Shaping a minibinder against PAI 1

The site on protease synthase and sporulation negative regulatory protein PAI 1, from Bacteroidota, poses a mixed chemical problem. Its helices present methionines and aromatic rings, while its strands and loops interleave greasy side chains with charges and polar groups. A binder must cover the former without leaving the latter buried and unpaired.

Target sequence: MNLFNIQEASPADITLIRELTFKVWPQTYSNIISKEQIDYMLDMMYSVVSLQKQMKDGCQFLILYNKETPVGFASFQKMEHDTFKLHKIYILSDHQGKGIGRYFVEQILLRIKKQNGKSLQLQVNRHNKAKAFYERLGFVIIQEADFDIGNGYFMNDFVMEKKID

Starting 65-residue minibinder: MSEERKKIAEEILRKILRSSNLKELAETFREYVEAFGKAKKDEEEREAKEFLKDKLMERFDILMN

All structures and binding effects here are model predictions, and experiments might show something different. Each variant is made from the incumbent, the best design so far, and compared with it. Changes always name binder residues, and the partners they touch belong to the target.

Q: L17 touches target F147 and N156, and L63 rests on N125. Do L17K and L63K leave binding unchanged?

A: No, predicted binding drops sharply. The binder shifts, K17 only grazes the target, and K63 hydrogen-bonds to the H87 backbone. Lysine may replace leucine's packing poorly, though the two changes cannot be separated.

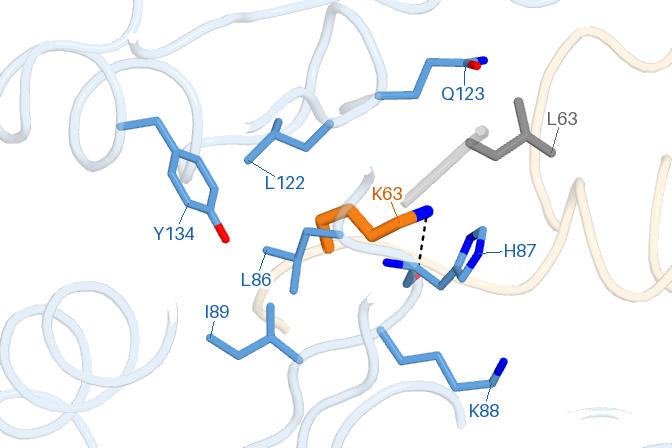
L63K near target H87 and Q123, with the old binder laid onto the new pose (old side chain gray, new orange, target residues blue). Throughout, dashed lines are the polar contacts of just the one model drawn; only those that persist from model to model count as bonds in the text.

Q: R18 brushes target F154 and N156, and loop residue S20 hydrogen-bonds to N156. Is the R18S, S20Y variant a stronger binder?

A: No, it is predicted to be far weaker. No reliable bound structure emerges. A bulky ring may not fit where serine sits.

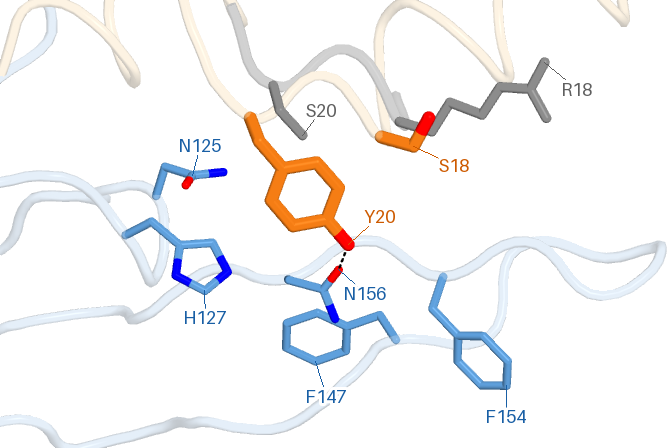
S20Y and R18S near target H127, F154 and N156.

Q: Y32 lies against target M44, and M64 against V24 and Y90. Is binding impaired by Y32Q and M64R?

A: Yes, severely in the model, which cannot place the binder with confidence. Both changes put polar groups at packing positions, a plausible cost.

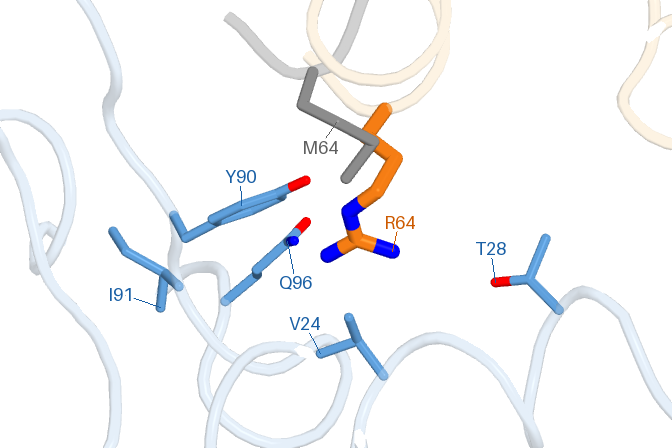
M64R beside target V24, T28 and Y90.

Q: R14 touches target I149, L17 meets F147 and N156, F29 covers Y40, M41 and M44, and L56 grazes M45. Tighter or looser binding after R14T, L17M, F29Y and L56D?

A: Much looser, by prediction, with no dependable pose. Aspartate's charge beside greasy target M45 is one suspect among four.

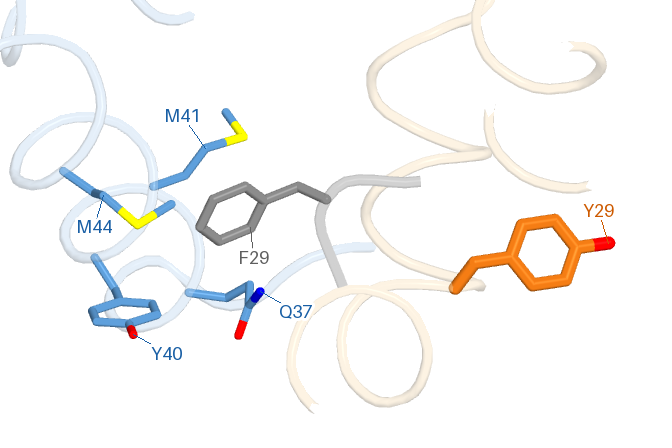
F29Y laid onto the earlier pose, near target Y40, M41 and M44.

Q: K53, in helix 3, touches target M44, and terminal N65 hydrogen-bonds to I89, Q123 and Y134. If we make K53L and N65Q, do we lose affinity?

A: No, predicted affinity rises, and both changes enter the incumbent. L53 contacts M44 and M45, while Q65 bonds to Y134 and the backbone of L86 and H87 and leans on V124. Leucine probably suits the methionines, and glutamine's extra carbon may help its amide reach the strand, but neither is tested alone.

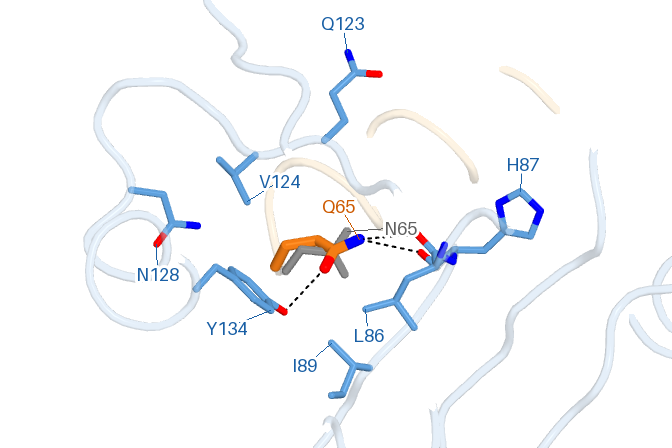
N65Q among target L86, H87, V124 and Y134.

Q: L56 only skims target M45, and L63 sits on N125. Do L56W and L63H leave binding unchanged?

A: No, computed binding falls steeply. W56 reaches W25, Y29, M41 and M45, and H63 adds a backbone bond to N128, yet binder A26 loses I33 and M41. The large ring may displace helix 2, so added contact need not mean a better fit.

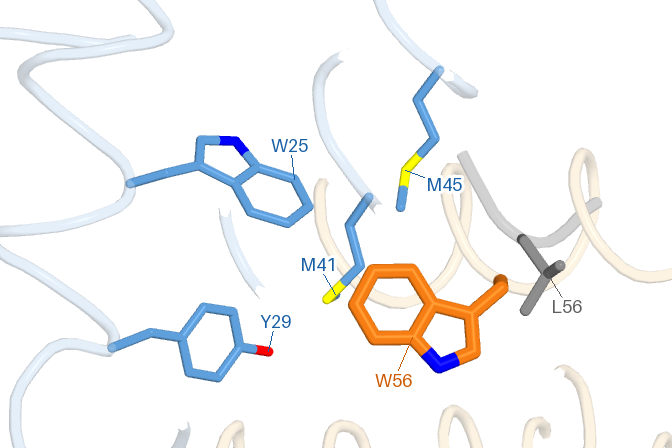
L56W against target W25, Y29, M41 and M45.

Q: S20 and K23 touch the target lightly. F60 nestles among W25, L42, M45 and Y46, while D61 pairs with K88 and bonds to Y46 and Y90. Is the S20E, K23E, F60L, D61R variant a stronger binder?

A: No, it is expected to be much weaker, and its placement is uncertain. Arginine facing positive target K88 could repel it, and leucine may underfill the ring's space.

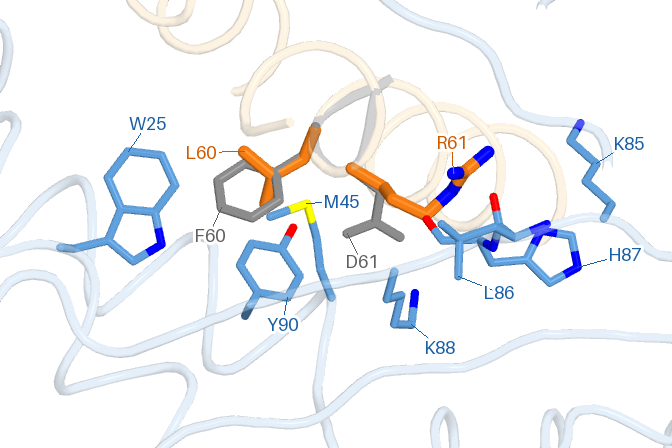
F60L and D61R laid onto the earlier pose, near target W25, M45 and K88.

Q: F29 covers target Y40, M41, M44 and M45, R30 touches Q37, D61 pairs with K88, and M64 meets W25, Y29 and Y90. Is binding impaired by F29Y, R30Q, D61Y and M64V?

A: Yes, predicted binding suffers greatly, and no convincing complex forms. Removing the salt bridge and shortening the methionine could both contribute.

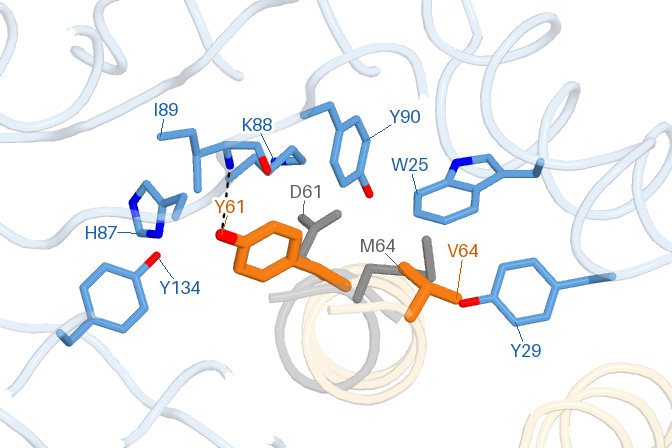
D61Y and M64V near target W25, K88 and Y90.

Q: F29 and V33, a turn apart on helix 2, both touch target Y40. Tighter or looser binding after F29K and V33N?

A: Far looser in the model. K29 keeps M41 and M44 but loses Y40 and M45, and N33 makes only glancing contact. This oily patch probably repays little of the cost of stripping water from polar groups.

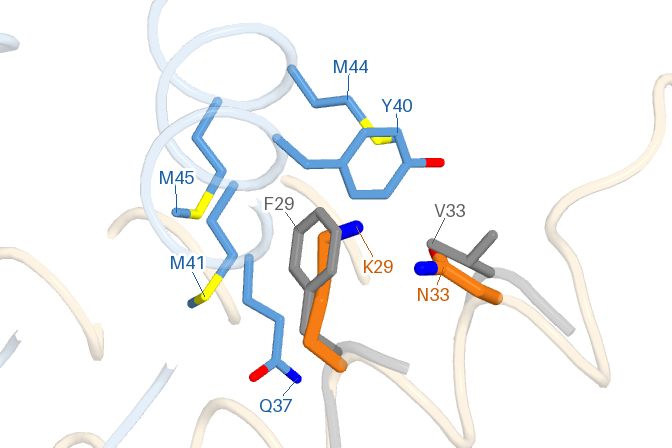
F29K and V33N facing target Y40, M41 and M44.

Q: A26 fits against target I33 and M41, and M57 against M45, Y46 and Q54. If we make A26W and M57W, do we lose affinity?

A: Yes, computed affinity falls a long way. W26 meets Q37, Y40 and M41, and W57 keeps methionine's partners, but binder R30 loses Q37 and binder L53 loses M45. The rings may crowd their neighbours off the surface.

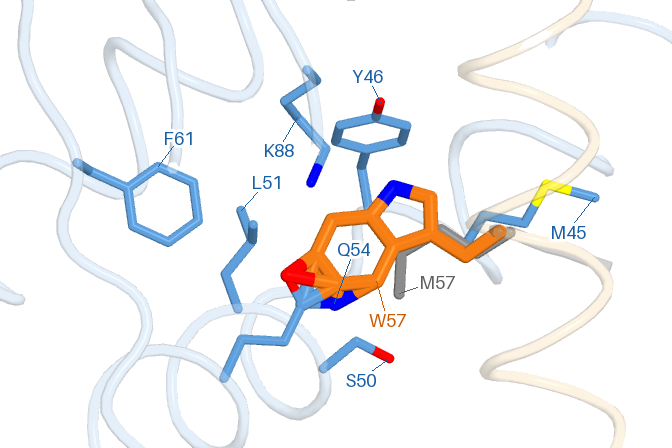
M57W beside target M45, Y46 and Q54.

Q: F29 occupies the target's methionine patch, and R59 forms a salt bridge with D157. Do F29D and R59Q leave binding unchanged?

A: No, modelled binding goes far down, with no trustworthy pose. A charge on the greasy patch and a lost ion pair are both plausible causes.

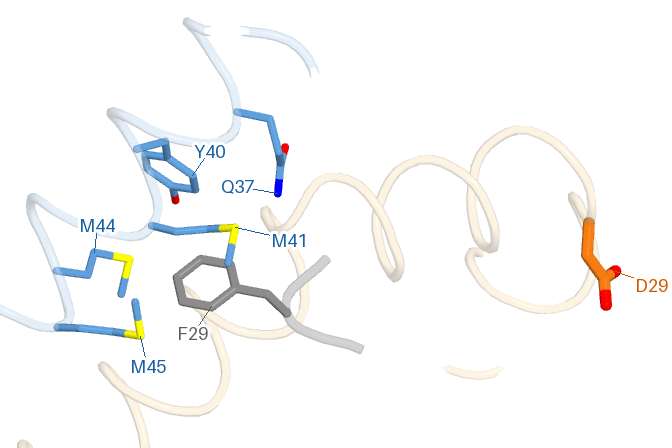
F29D laid onto the earlier pose, near target Y40, M41, M44 and M45.

Q: L17 touches target F147, I149 and M155, L22 touches W25, Y29 and I33, and F29 and F60 share M45. Is the L17Y, L22A, F29M, F60L variant a stronger binder?

A: No, it is predicted to be weaker. Y17 keeps its partners, but A22 retains only W25, M29 only M41 and M45, and L60 only W25 and Y46. Hydrophobic character apparently needs the right size and shape too.

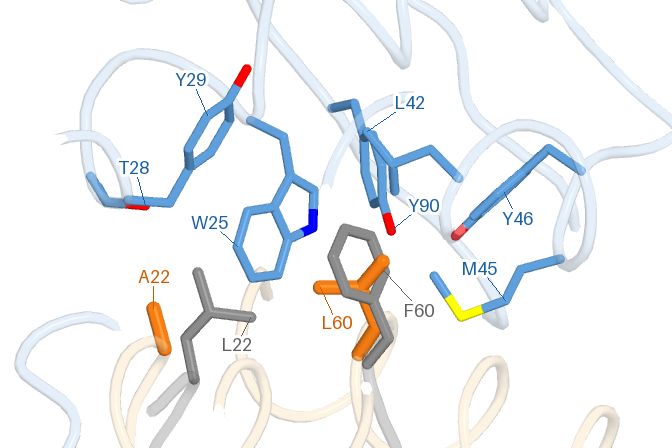
F60L and L22A near target W25, Y29, L42 and Y46.

Q: I62 rests on target Q123 and V124, and Q65 bonds to the backbone of L86 and H87. Is binding impaired by I62V and Q65E?

A: Yes, heavily, by prediction. V62 keeps its partners and adds N125, whereas E65 loses its hydrogen bonds. Unlike glutamine, glutamate cannot donate to backbone carbonyls, which may explain the loss.

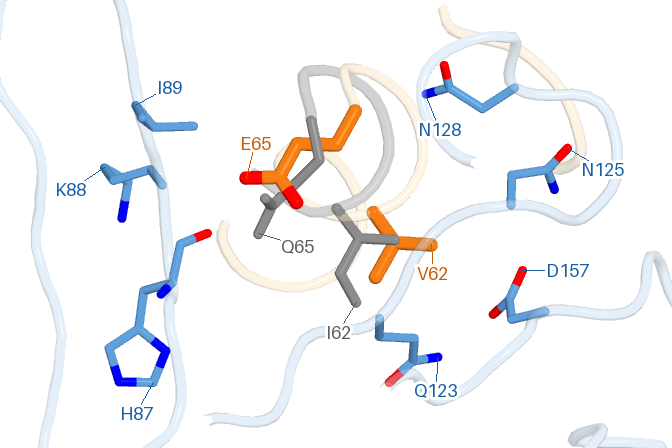
Q65E and I62V near target H87, I89, Q123 and N125.

Q: R18 touches target Y153, R30 touches Q37, and M57 and F60 share M45 and Y46. Tighter or looser binding after R18N, R30H, M57K and F60L?

A: Much looser, the model predicts. N18 bonds to the F154 backbone and K57 to S50, but H30 lets go, K57 loses Y46 and Q54, and L60 loses L42. The new hydrogen bonds seemingly fail to offset the lost packing.

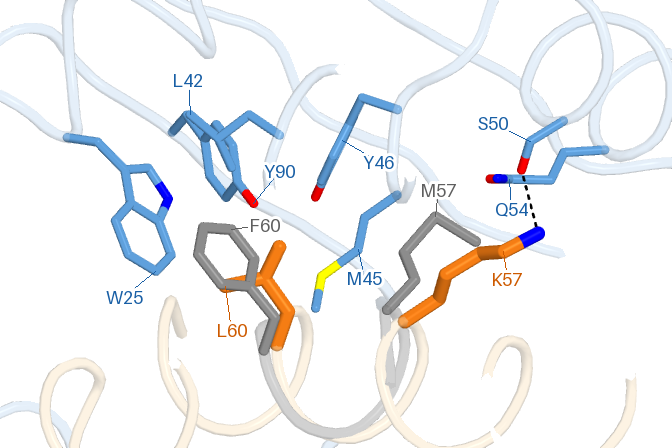
F60L and M57K near target L42, M45, Y46 and S50.

Q: L22 touches target W25, Y29 and I33, and F29 lies on the methionine patch. If we make L22I and F29Y, do we lose affinity?

A: Yes, predicted affinity falls. I22 keeps the same partners, but the new tyrosine loses M45, and binder R30 and V33 lose Q37 and Y40. The hydroxyl or isoleucine's branching may nudge helix 2.

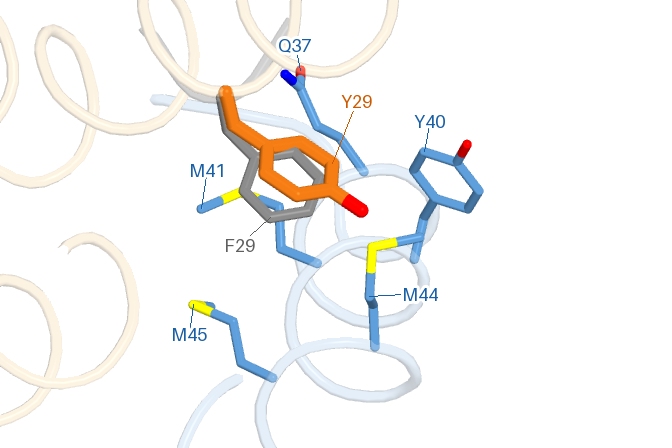
F29Y beside target Q37, Y40, M41 and M45.

Q: R18 touches target Y153, A26 meets I33 and M41, F60 reaches L42 and Y46, and M64 lies among W25, Y29 and Y90. Do R18F, A26N, F60Y and M64Y leave binding unchanged?

A: No, computed binding goes down. F18 finds I149 and F154, and Y64 bonds to the I91 backbone, but N26 loses M41 and Y60 leaves L42 and Y46. Added polarity may disturb these snug positions.

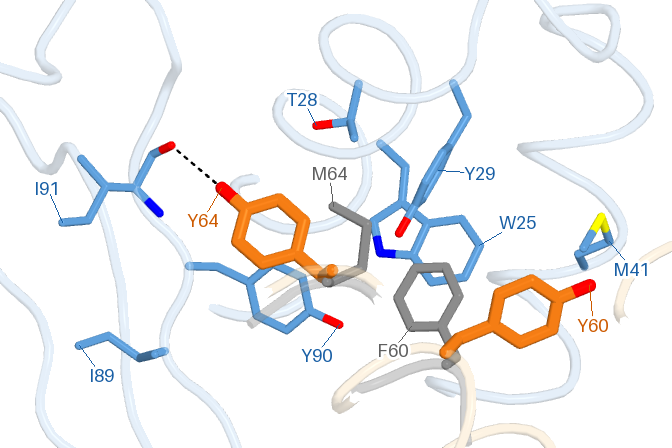
M64Y and F60Y near target W25, M41, Y90 and I91.

Q: L17 touches target F147, I149 and M155, K23 skims I32 and I33, F29 covers the methionine patch, and Q65 bonds to L86, H87 and Y134. Is the L17Y, K23M, F29I, Q65K variant a stronger binder?

A: No, it is predicted to bind about as well, so the incumbent stays. Y17 keeps F147, M23 settles on Y29 and I32, and I29 meets I33 and M41. K65 still bonds to the H87 backbone and lies along I89, L122 and V124. Such gains may balance reduced coverage of the patch.

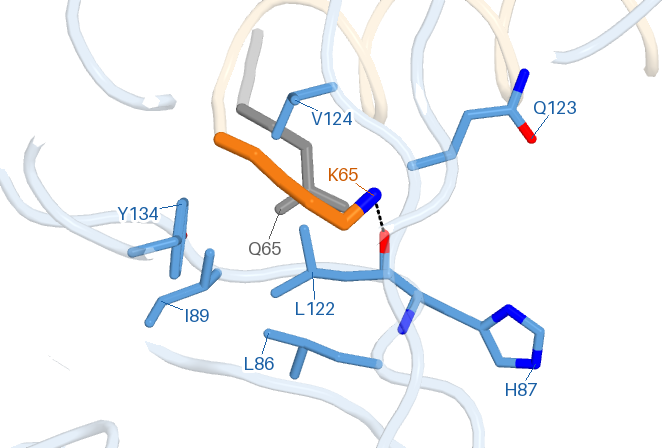
Q65K among target H87, I89, L122 and V124.

Q: R18 touches target Y153, S20 grazes N125, R30 meets Q37, and M57 lies on M45, Y46 and Q54. Is binding impaired by R18A, S20E, R30N and M57R?

A: Not at all; predicted binding is enhanced, and all four changes join the incumbent. E20 forms a salt bridge with R126 and bonds to N156, N30 bonds to Q37, and A18 and R57 keep the old partners. The new polar pairings probably help while arginine's long stem preserves packing, though no single change can be credited.

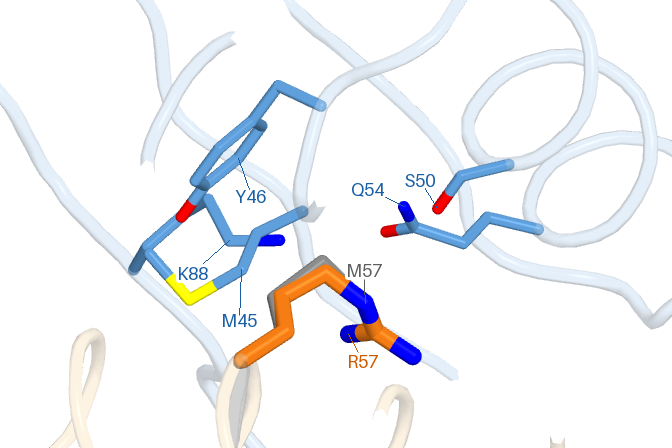
M57R against target M45, Y46 and Q54.

Q: S19 brushes target N125, F29 covers Y40, M41 and M44, R57 lies on M45, Y46 and Q54, and R59 pairs with D157. Tighter or looser binding after S19T, F29L, R57H and R59Q?

A: Far looser by prediction, with no settled pose to inspect. Losing the salt bridge is one candidate, since the other R59Q variant also fares badly, but both change F29 as well.

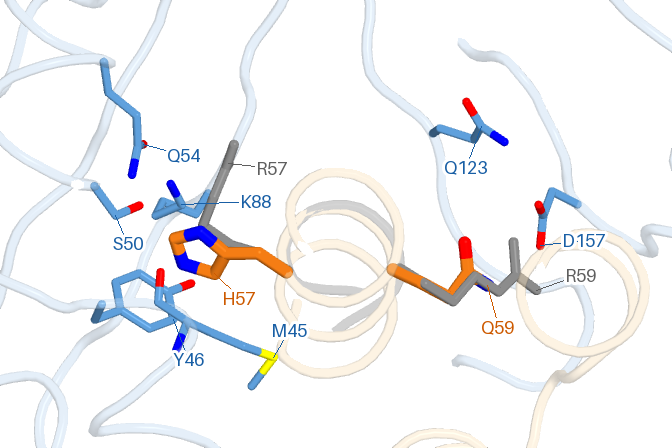
R57H and R59Q laid onto the earlier pose, near target Y46, Q54 and D157.

The best design carries R18A, S20E, R30N, K53L, M57R and N65Q. It is predicted to bind far better than the start, with a confidently modelled interface.

Final sequence: MSEERKKIAEEILRKILASENLKELAETFNEYVEAFGKAKKDEEEREAKEFLLDKLRERFDILMQ

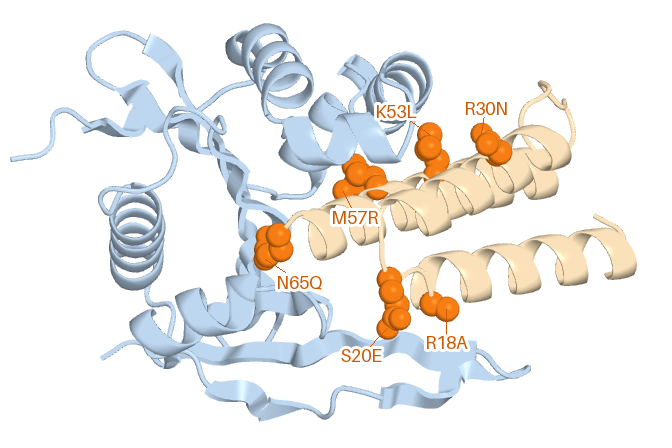
The final complex, with the target pale blue, the binder pale orange and side chains that differ from the start as orange spheres.

The predictions favor a well-fitted hydrophobic face against the target's helices: leucine at binder positions 22 and 53, a small alanine at 26, phenylalanine at 29 and 60, and methionine at 64. Isoleucine at 29 is tolerated in one combination. Around that face they favor matched charges, with binder E20, R59 and D61 opposite target R126, D157 and K88. Binder position 30 suits an amide facing target Q37, 57 a long flexible side chain, and 65 a long hydrogen-bond donor, glutamine or perhaps lysine.

They disfavor charge at binder position 29, an acid at 65, broken salt bridges, tryptophans wedged in at 26, 56 or 57, and smaller side chains at 22 or 60. Every variant combines changes, so each of these preferences remains an inference.